# Replacements in a minibinder against pyrophosphatase PpaX

Target, bacterial pyrophosphatase PpaX: MGLPKLASGVALSTFLFDLDGTLIDSIELILRSYRHTMRTHRGLEPPDEVWMQGLGTPLWVQFRHWTEDPAEIDAMVATYRAYNLEHHDAMVRPYDGVVAAVRDLKRCNKTLGLVTSKVRSGALRGLQVAGLEDAFQVIVGSDEVTHPKPHPEPVLKALEQLGVPAPDAVFIGDSRHDIECGRAAGVKTAAALWGPFDRSHLADLEPDYWLERPEDIRSLTADS

Starting binder: MTAEELLERIKNAQERAWMSPEMKEKALEEGYEILEELGLTDNPSYDLIGVVIENFLEEHGIDVEELSYEEELIIEQGANLLKKAYEKKKAEQ

Computed backbone of the complex, before any changes:
Amino acid sequence: MGLPKLASGVALSTFLFDLDGTLIDSIELILRSYRHTMRTHRGLEPPDEVWMQGLGTPLWVQFRHWTEDPAEIDAMVATYRAYNLEHHDAMVRPYDGVVAAVRDLKRCNKTLGLVTSKVRSGALRGLQVAGLEDAFQVIVGSDEVTHPKPHPEPVLKALEQLGVPAPDAVFIGDSRHDIECGRAAGVKTAAALWGPFDRSHLADLEPDYWLERPEDIRSLTADS
Amino acid sequence: MTAEELLERIKNAQERAWMSPEMKEKALEEGYEILEELGLTDNPSYDLIGVVIENFLEEHGIDVEELSYEEELIIEQGANLLKKAYEKKKAEQ
């Protein structure tokens, strides 16, 4: 009978990342996609605060504040996604310091995985824009799981594909769903404070690490 | 079907899908039955599934603006499960 692996004091070998809000800054694209959609279907331009308050919820939840007609919501979602896709490469950029931080992890022979609420094809496109398409050994998109974040399945699937036990890994993300997902999966959790959510939004979830800027990721490679 | 019954069926399917590969198969079969009962068999989007579920709840007495976080998550996770159920069904054809 083998001893269970203990999380405390274990050097982190594996770094799992969220994409939007953590590696790539897509907030302006998101806001423009909403504005375009509302102008197209309702002739309105609600203030950006309306959309910022609802970040992390499904598109239908956002649009149902304006209509209960399923056909109109479906059309709005299609308009949003078409605009988002068309303007993606011109507007999406990596956060300052993120590319260097990811490359540093590769130089330290760390294992990297991506766990995202985006479908795999969109995730690959975002990585391509950031010049990180070759950095990740595993990519788990929302289309590859039955239970998306905050359910632990996406992180557990990444660990399974990498052959890595949960105590050896950290999940770095910017949202409540990321911290909840990582905790439920039994990995260390790190809050990326350079994304759209601040410390007060995440504090009650008690992430294991608080990262103020992408350069702070390197601090997780020494000892934990 | 009542609003409470729809939520319970979705919640139970979610739980079964996590229990084992065998139970996942049964959960996806239940998910497709729910899609049929909601009239969602023509390649529904994730968002269309979600809004139709919420409209059903409102029509049957649950105020969607007063849903708890847990209930919201059941609907979001459920819409994803039902989309997977649709995809599985079409892959078998």

Nothing here was measured experimentally; both the structures and the effects on binding are computational predictions.

Step 1. As for D47E/E76K, the binder ended up with far worse predicted binding. Binder Asp47 had formed a salt bridge with target Arg81 and a hydrogen bond to the Trp60 backbone, while binder Glu76 had rested on target Pro58 and Trp60. The variant could not be placed reliably, and either the longer acid or the charge reversal could have been responsible. The start remained the running best.

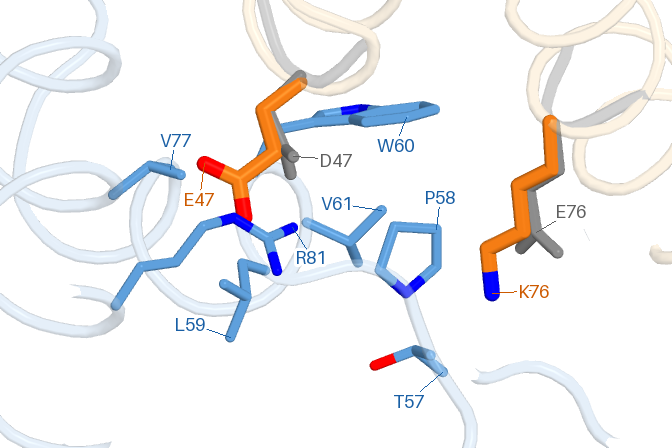
D47E/E76K overlaid on the earlier pose near target Pro58, Trp60 and Arg81, with old side chains gray, new ones orange and target residues blue. Throughout, dashed lines are the polar contacts of just the one model drawn; the discussion ignores those that don't recur across predictions.

Step 2. Tried Q77I; binding to the target dropped sharply, per model. Binder Gln77 had touched target Pro148 and hydrogen-bonded to its backbone. Isoleucine cannot supply that bond, which may have mattered in this background, although no dependable complex emerged to show it. The replacement was discarded.

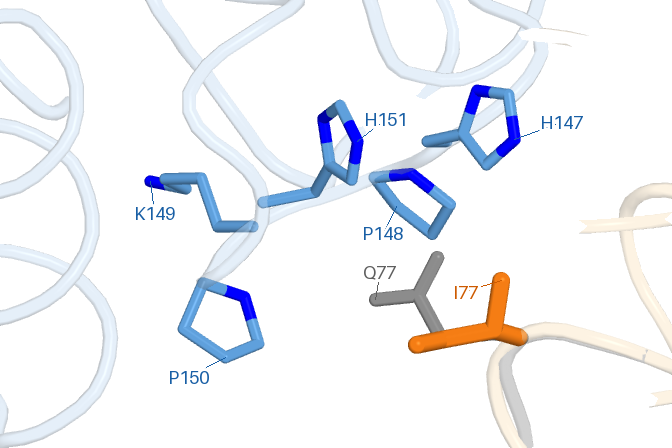
Q77I overlaid on the earlier pose near target His147, Pro148 and Lys149.

Step 3. Put simply, Y46F/V51T was predicted to make the binder stick far less tightly. Binder Tyr46 and Val51 had both leaned on target Trp60, with the valine also reaching target Pro70 and Ile73. Threonine's hydroxyl may have suited that nonpolar patch poorly, but the tyrosine hydroxyl was removed at the same time and the new placement was uncertain. Neither replacement was kept.

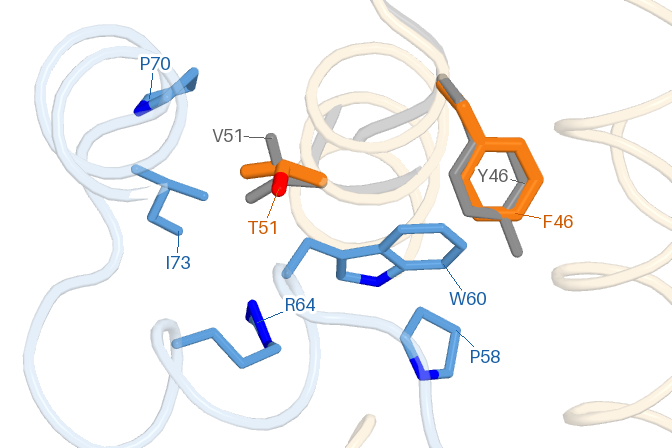
Y46F/V51T overlaid on the earlier pose near target Trp60, Pro70 and Ile73.

Step 4. As for S45P, modelled binding ended up much worse. Binder Ser45, in the loop before helix 3, had hydrogen-bonded to target Asp74. Proline has no hydrogen-bond donor and restricts the backbone, either of which might explain why no clear binding arrangement was found. Serine stayed.

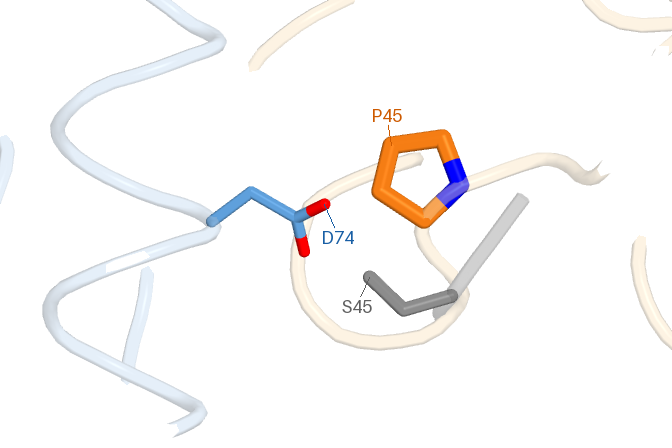
S45P overlaid on the earlier pose near target Asp74.

Step 5. Tried K24L/E66K; computed binding fell steeply. Binder Lys24 in helix 2 had hydrogen-bonded to target Thr146, whereas binder Glu66 lay in a loop without lasting target contact. Losing the bond was a plausible cause, but without a trustworthy structure the charge reversal could not be excluded. The pair was dropped.

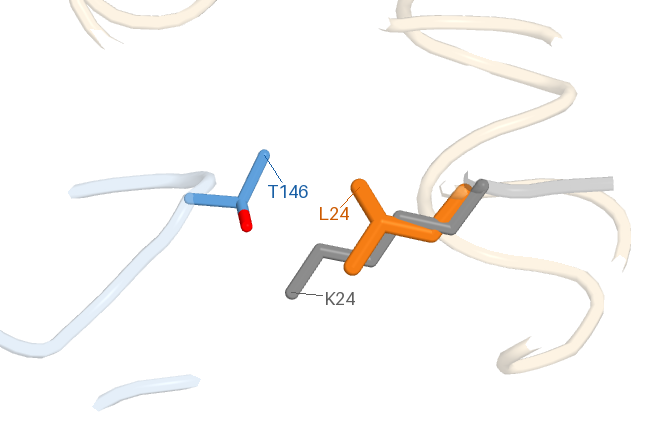
K24L overlaid on the earlier pose near target Thr146.

Step 6. Put simply, G50A/V52T made the binder hold on far less tightly in the prediction. In binder helix 3, Gly50 had only grazed target Trp60, and Val52 had sat against target Pro70. Added bulk at the first site or polarity at the second might have disturbed the fit, though the variant's position was unresolved. The running best was unchanged.

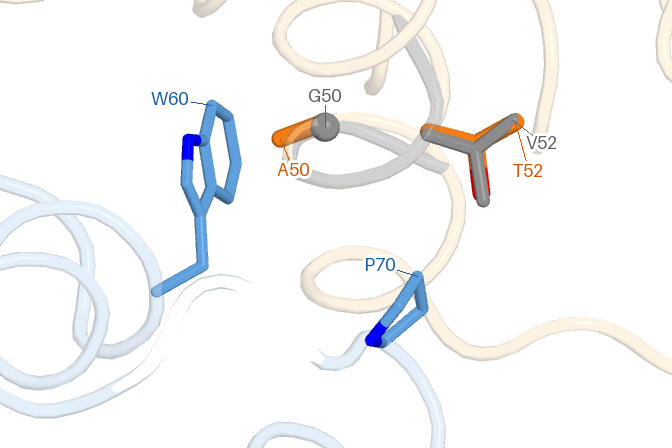
G50A/V52T overlaid on the earlier pose near target Trp60 and Pro70.

Step 7. As for Q14L, the binder was expected to bind far worse. Binder Gln14 in helix 1 had hydrogen-bonded to target His147 through its own backbone, which leucine could also do. That contact therefore did not explain the lack of a convincing complex. Glutamine was retained.

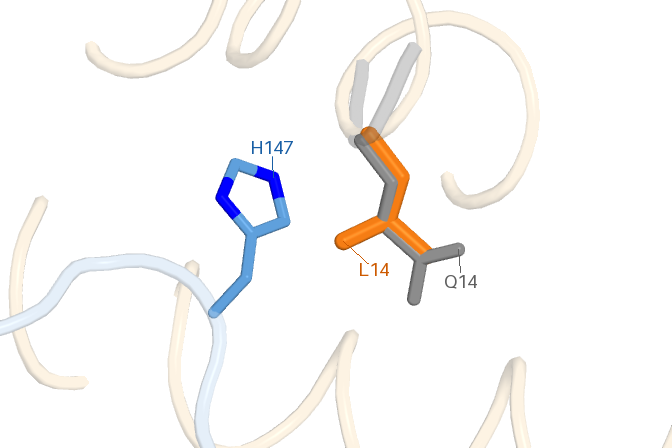
Q14L overlaid on the earlier pose near target His147.

Step 8. Tried V51F; binding rose, per model. Binder Phe51 kept the valine's contacts with target Trp60, Pro70 and Ile73 and extended to Arg64, Glu68 and Asp69. Binder Ile75 also met target Trp60, while binder Asn55 lost its hydrogen bond to the backbone of target Glu68. The ring probably filled space that valine had left open. This variant became the running best.

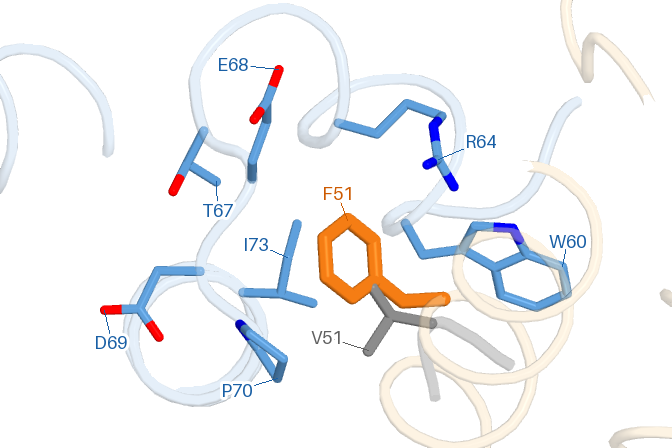
V51F among target Trp60, Arg64, Glu68, Asp69, Pro70 and Ile73.

Step 9. Put simply, W18Y loosened the predicted hold on the target. Binder Trp18 in helix 1 had spanned target His147, His151, Glu153 and Leu156, but tyrosine reached only the histidines. The smaller ring apparently covered too little of this surface, and tryptophan stayed.

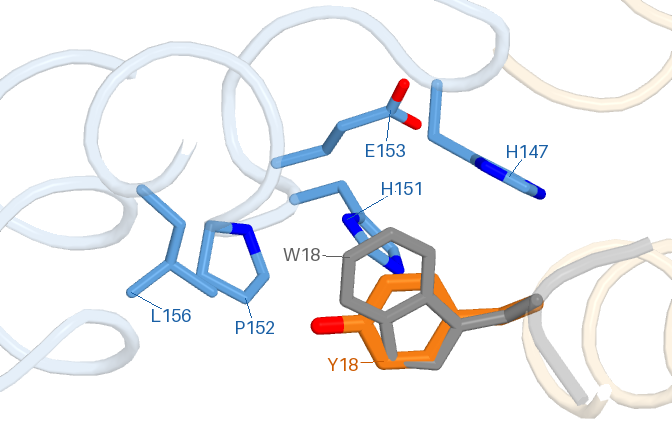
W18Y beside target His147, His151, Glu153 and Leu156.

Step 10. As for L28F/I75V, the binder ended up binding better in the model. Binder Leu28 in helix 2 had made no consistent target contact, whereas phenylalanine reached target Thr146. In binder helix 4, Val75 touched target Trp60 as isoleucine had. The new ring contact may have helped, but the effects were not separated. Both replacements joined the running best.

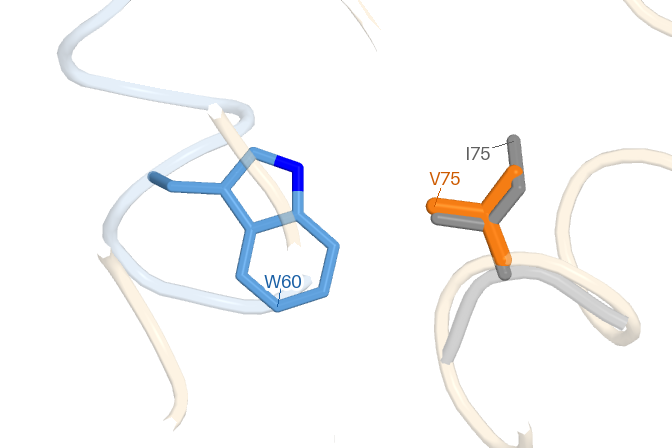
I75V beside target Trp60.

Step 11. Tried Q77I/K84M; predicted binding dropped. Binder Gln77 had hydrogen-bonded to the target backbone at Pro148 and Lys149, and binder Lys84 to that at Asp143 and Val145. The new side chains offered only packing, isoleucine against target His147 and Pro148, and methionine against Val145 and Thr146. Giving up both sets of bonds may have cost more than the packing returned. Neither was carried forward.

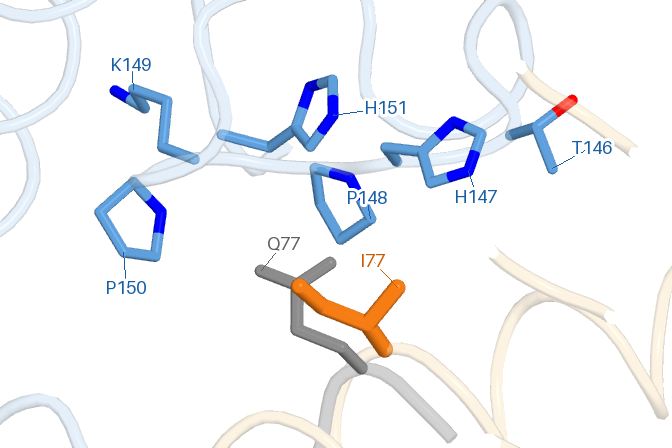
Q77I beside target His147, Pro148 and Lys149.

Step 12. Put simply, K84F left the binder sticking about as before, by prediction. Binder Phe84 lay against target Val145 and Thr146 and lacked the lysine's hydrogen bonds to the target backbone. Aromatic packing may have roughly compensated for them. The running best kept lysine.

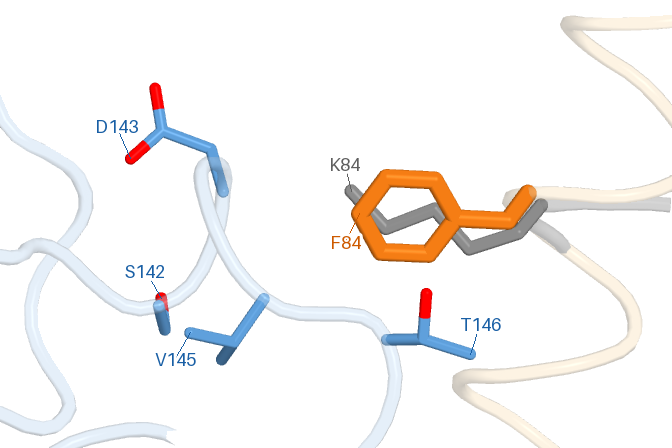
K84F beside target Asp143, Val145 and Thr146.

Step 13. As for E76M/Q77I, computed binding ended up better. Binder Met76 stayed on target Pro58 and exchanged Trp60 for His177, while binder Ile77 again traded hydrogen bonds for packing against target His147 and Pro148. Binder Asn80 gained a bond to the backbone of target Val145 as binder Lys84 lost one, and packing against target Thr146 was gained by binder Leu81 and lost by binder Lys24. Q77I had appeared in poorer variants in steps 2 and 11, so its effect likely depended on its neighbors, or methionine outweighed its cost. The pair entered the running best.

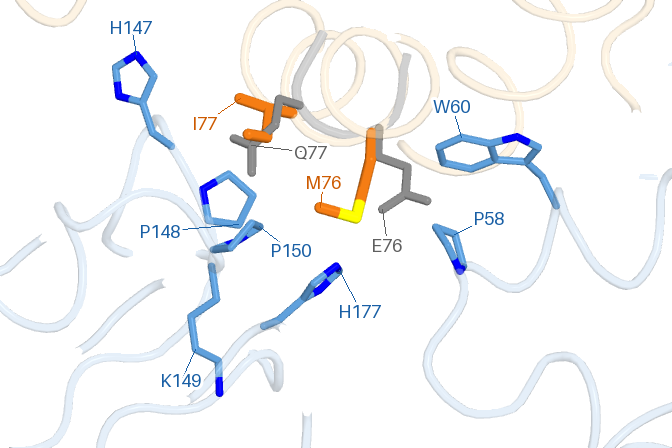
E76M/Q77I beside target Pro58, Trp60, His147, Pro148 and His177.

Step 14. Tried Y46P; binding fell a long way, per model. Binder Tyr46 had rested against target Trp60 from the start of helix 3. Proline removed that aromatic surface and may have altered the local backbone, though no reliable complex was available to check. Tyrosine remained.

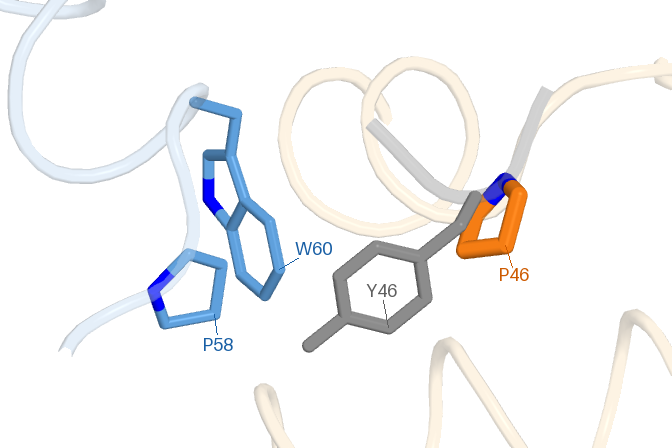
Y46P overlaid on the earlier pose near target Pro58 and Trp60.

Step 15. Put simply, M19A/N80Q made the binder stick more tightly in the model. Binder position 19 had no persistent target contact before or after. Binder Asn80 had hydrogen-bonded to the target backbone at Val145 and Thr146; glutamine bonded at Ser142 and Val145, and packed against Thr146 as well as Pro148. Its longer reach plausibly suited this target loop, although an indirect effect of the alanine remained possible. Both were carried forward.

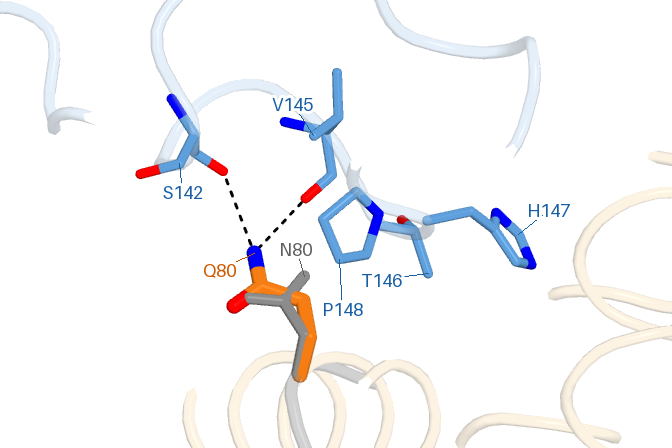
N80Q beside target Ser142, Val145, Thr146 and Pro148.

Step 16. As for L48F/E54M, the binder ended up with worse predicted binding. Binder Phe48 touched target Pro70 and Asp74 just as leucine had. Binder Met54 still met target Trp60, but lacked the glutamate's hydrogen bond to it and salt bridge with target Arg64. Other contacts shifted too: binder Phe51 left target Trp60, while binder Tyr46 gained a hydrogen bond to it. The lost glutamate interactions were a likely, though unisolated, cause, and the pair was set aside.

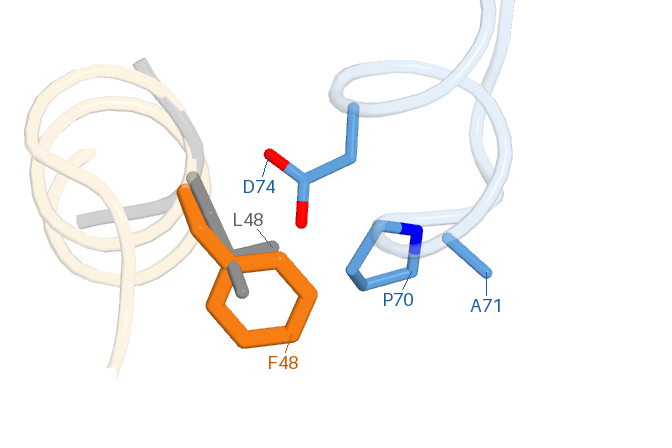
L48F beside target Pro70, Ala71 and Asp74.

Step 17. Tried M76D; modelled binding dropped heavily. Binder Met76 had lain against target Pro58 and His177, and the variant had no well-defined placement. Glutamate had been tolerated here earlier, so negative charge alone seemed an insufficient explanation. Aspartate's shorter reach or weaker preference for helices may have mattered. Methionine was kept.

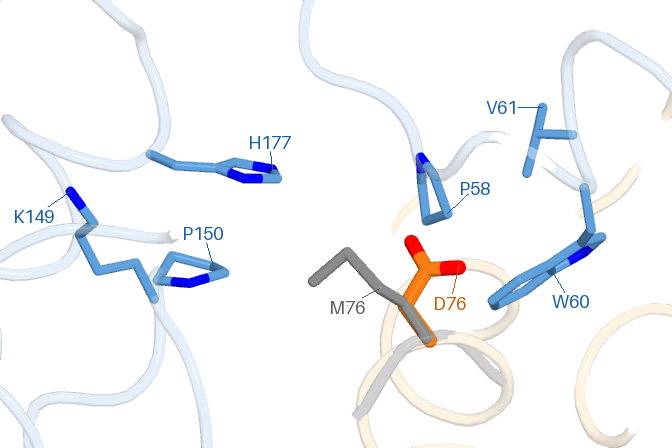
M76D overlaid on the earlier pose near target Pro58 and His177.

Step 18. Put simply, A17V/K84D was predicted to make the binder stick much less tightly. Binder Ala17 had just brushed target Thr146 and His147, and binder Lys84 had hydrogen-bonded to the backbone of target Asp143. Valine might have crowded the loop, or aspartate might have been repelled by target Asp143 and Glu144; the complex was too uncertain to tell. Neither replacement was adopted.

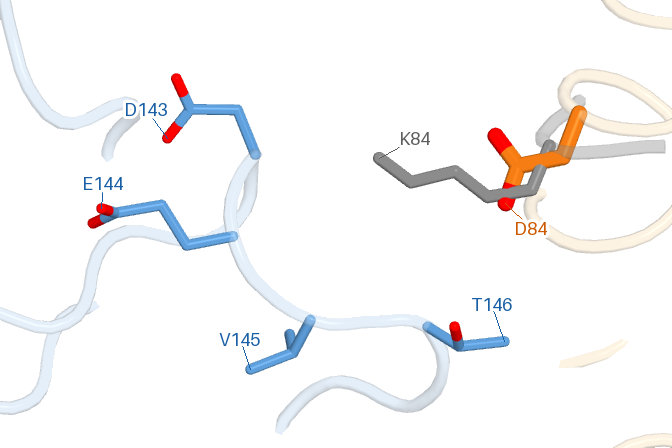
K84D near target Asp143, Glu144, Val145 and Thr146.

The overall best design came from step 15, carried M19A/L28F/V51F/I75V/E76M/Q77I/N80Q, and was predicted to bind far better than the start, with a confidently modelled interface.

Final binder: MTAEELLERIKNAQERAWASPEMKEKAFEEGYEILEELGLTDNPSYDLIGFVIENFLEEHGIDVEELSYEEELIVMIGAQLLKKAYEKKKAEQ

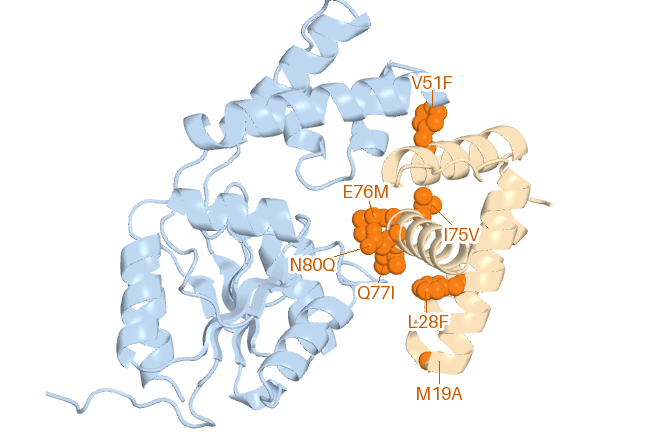
The whole final complex, with the target pale blue, the binder pale orange and side chains that differ from the start as orange spheres.

Around target Trp60 and Pro70, the predictions favored aromatic packing bordered by polar contacts. On the binder, this meant phenylalanine at 51 and tyrosine at 46, with Ser45 hydrogen-bonding to target Asp74. The binder's acids, Asp47 and Glu54, paired with target Arg81 and Arg64, respectively, though each was replaced only alongside another residue.

Along the target stretch from Ser142 to Leu156, the predictions favored a broad tryptophan ring at binder position 18 and retention of binder Gln14. As members of paired replacements, they also favored binder Phe28 and Ile77 for packing, binder Gln80 for hydrogen bonds to the loop backbone, and binder Met76 for reaching nearby target Pro58 and His177. Binder position 84 accepted either lysine or phenylalanine.

In the binder, the predictions argued against proline at 45 or 46, leucine at 14, tyrosine at 18, aspartate at 76, and isoleucine at 77 without the accompanying Met76. Less certainly, because the evidence came from pairs, they disfavored threonine at 51 or 52, added bulk at 17 or 50, aspartate at 84, and loss of Lys24.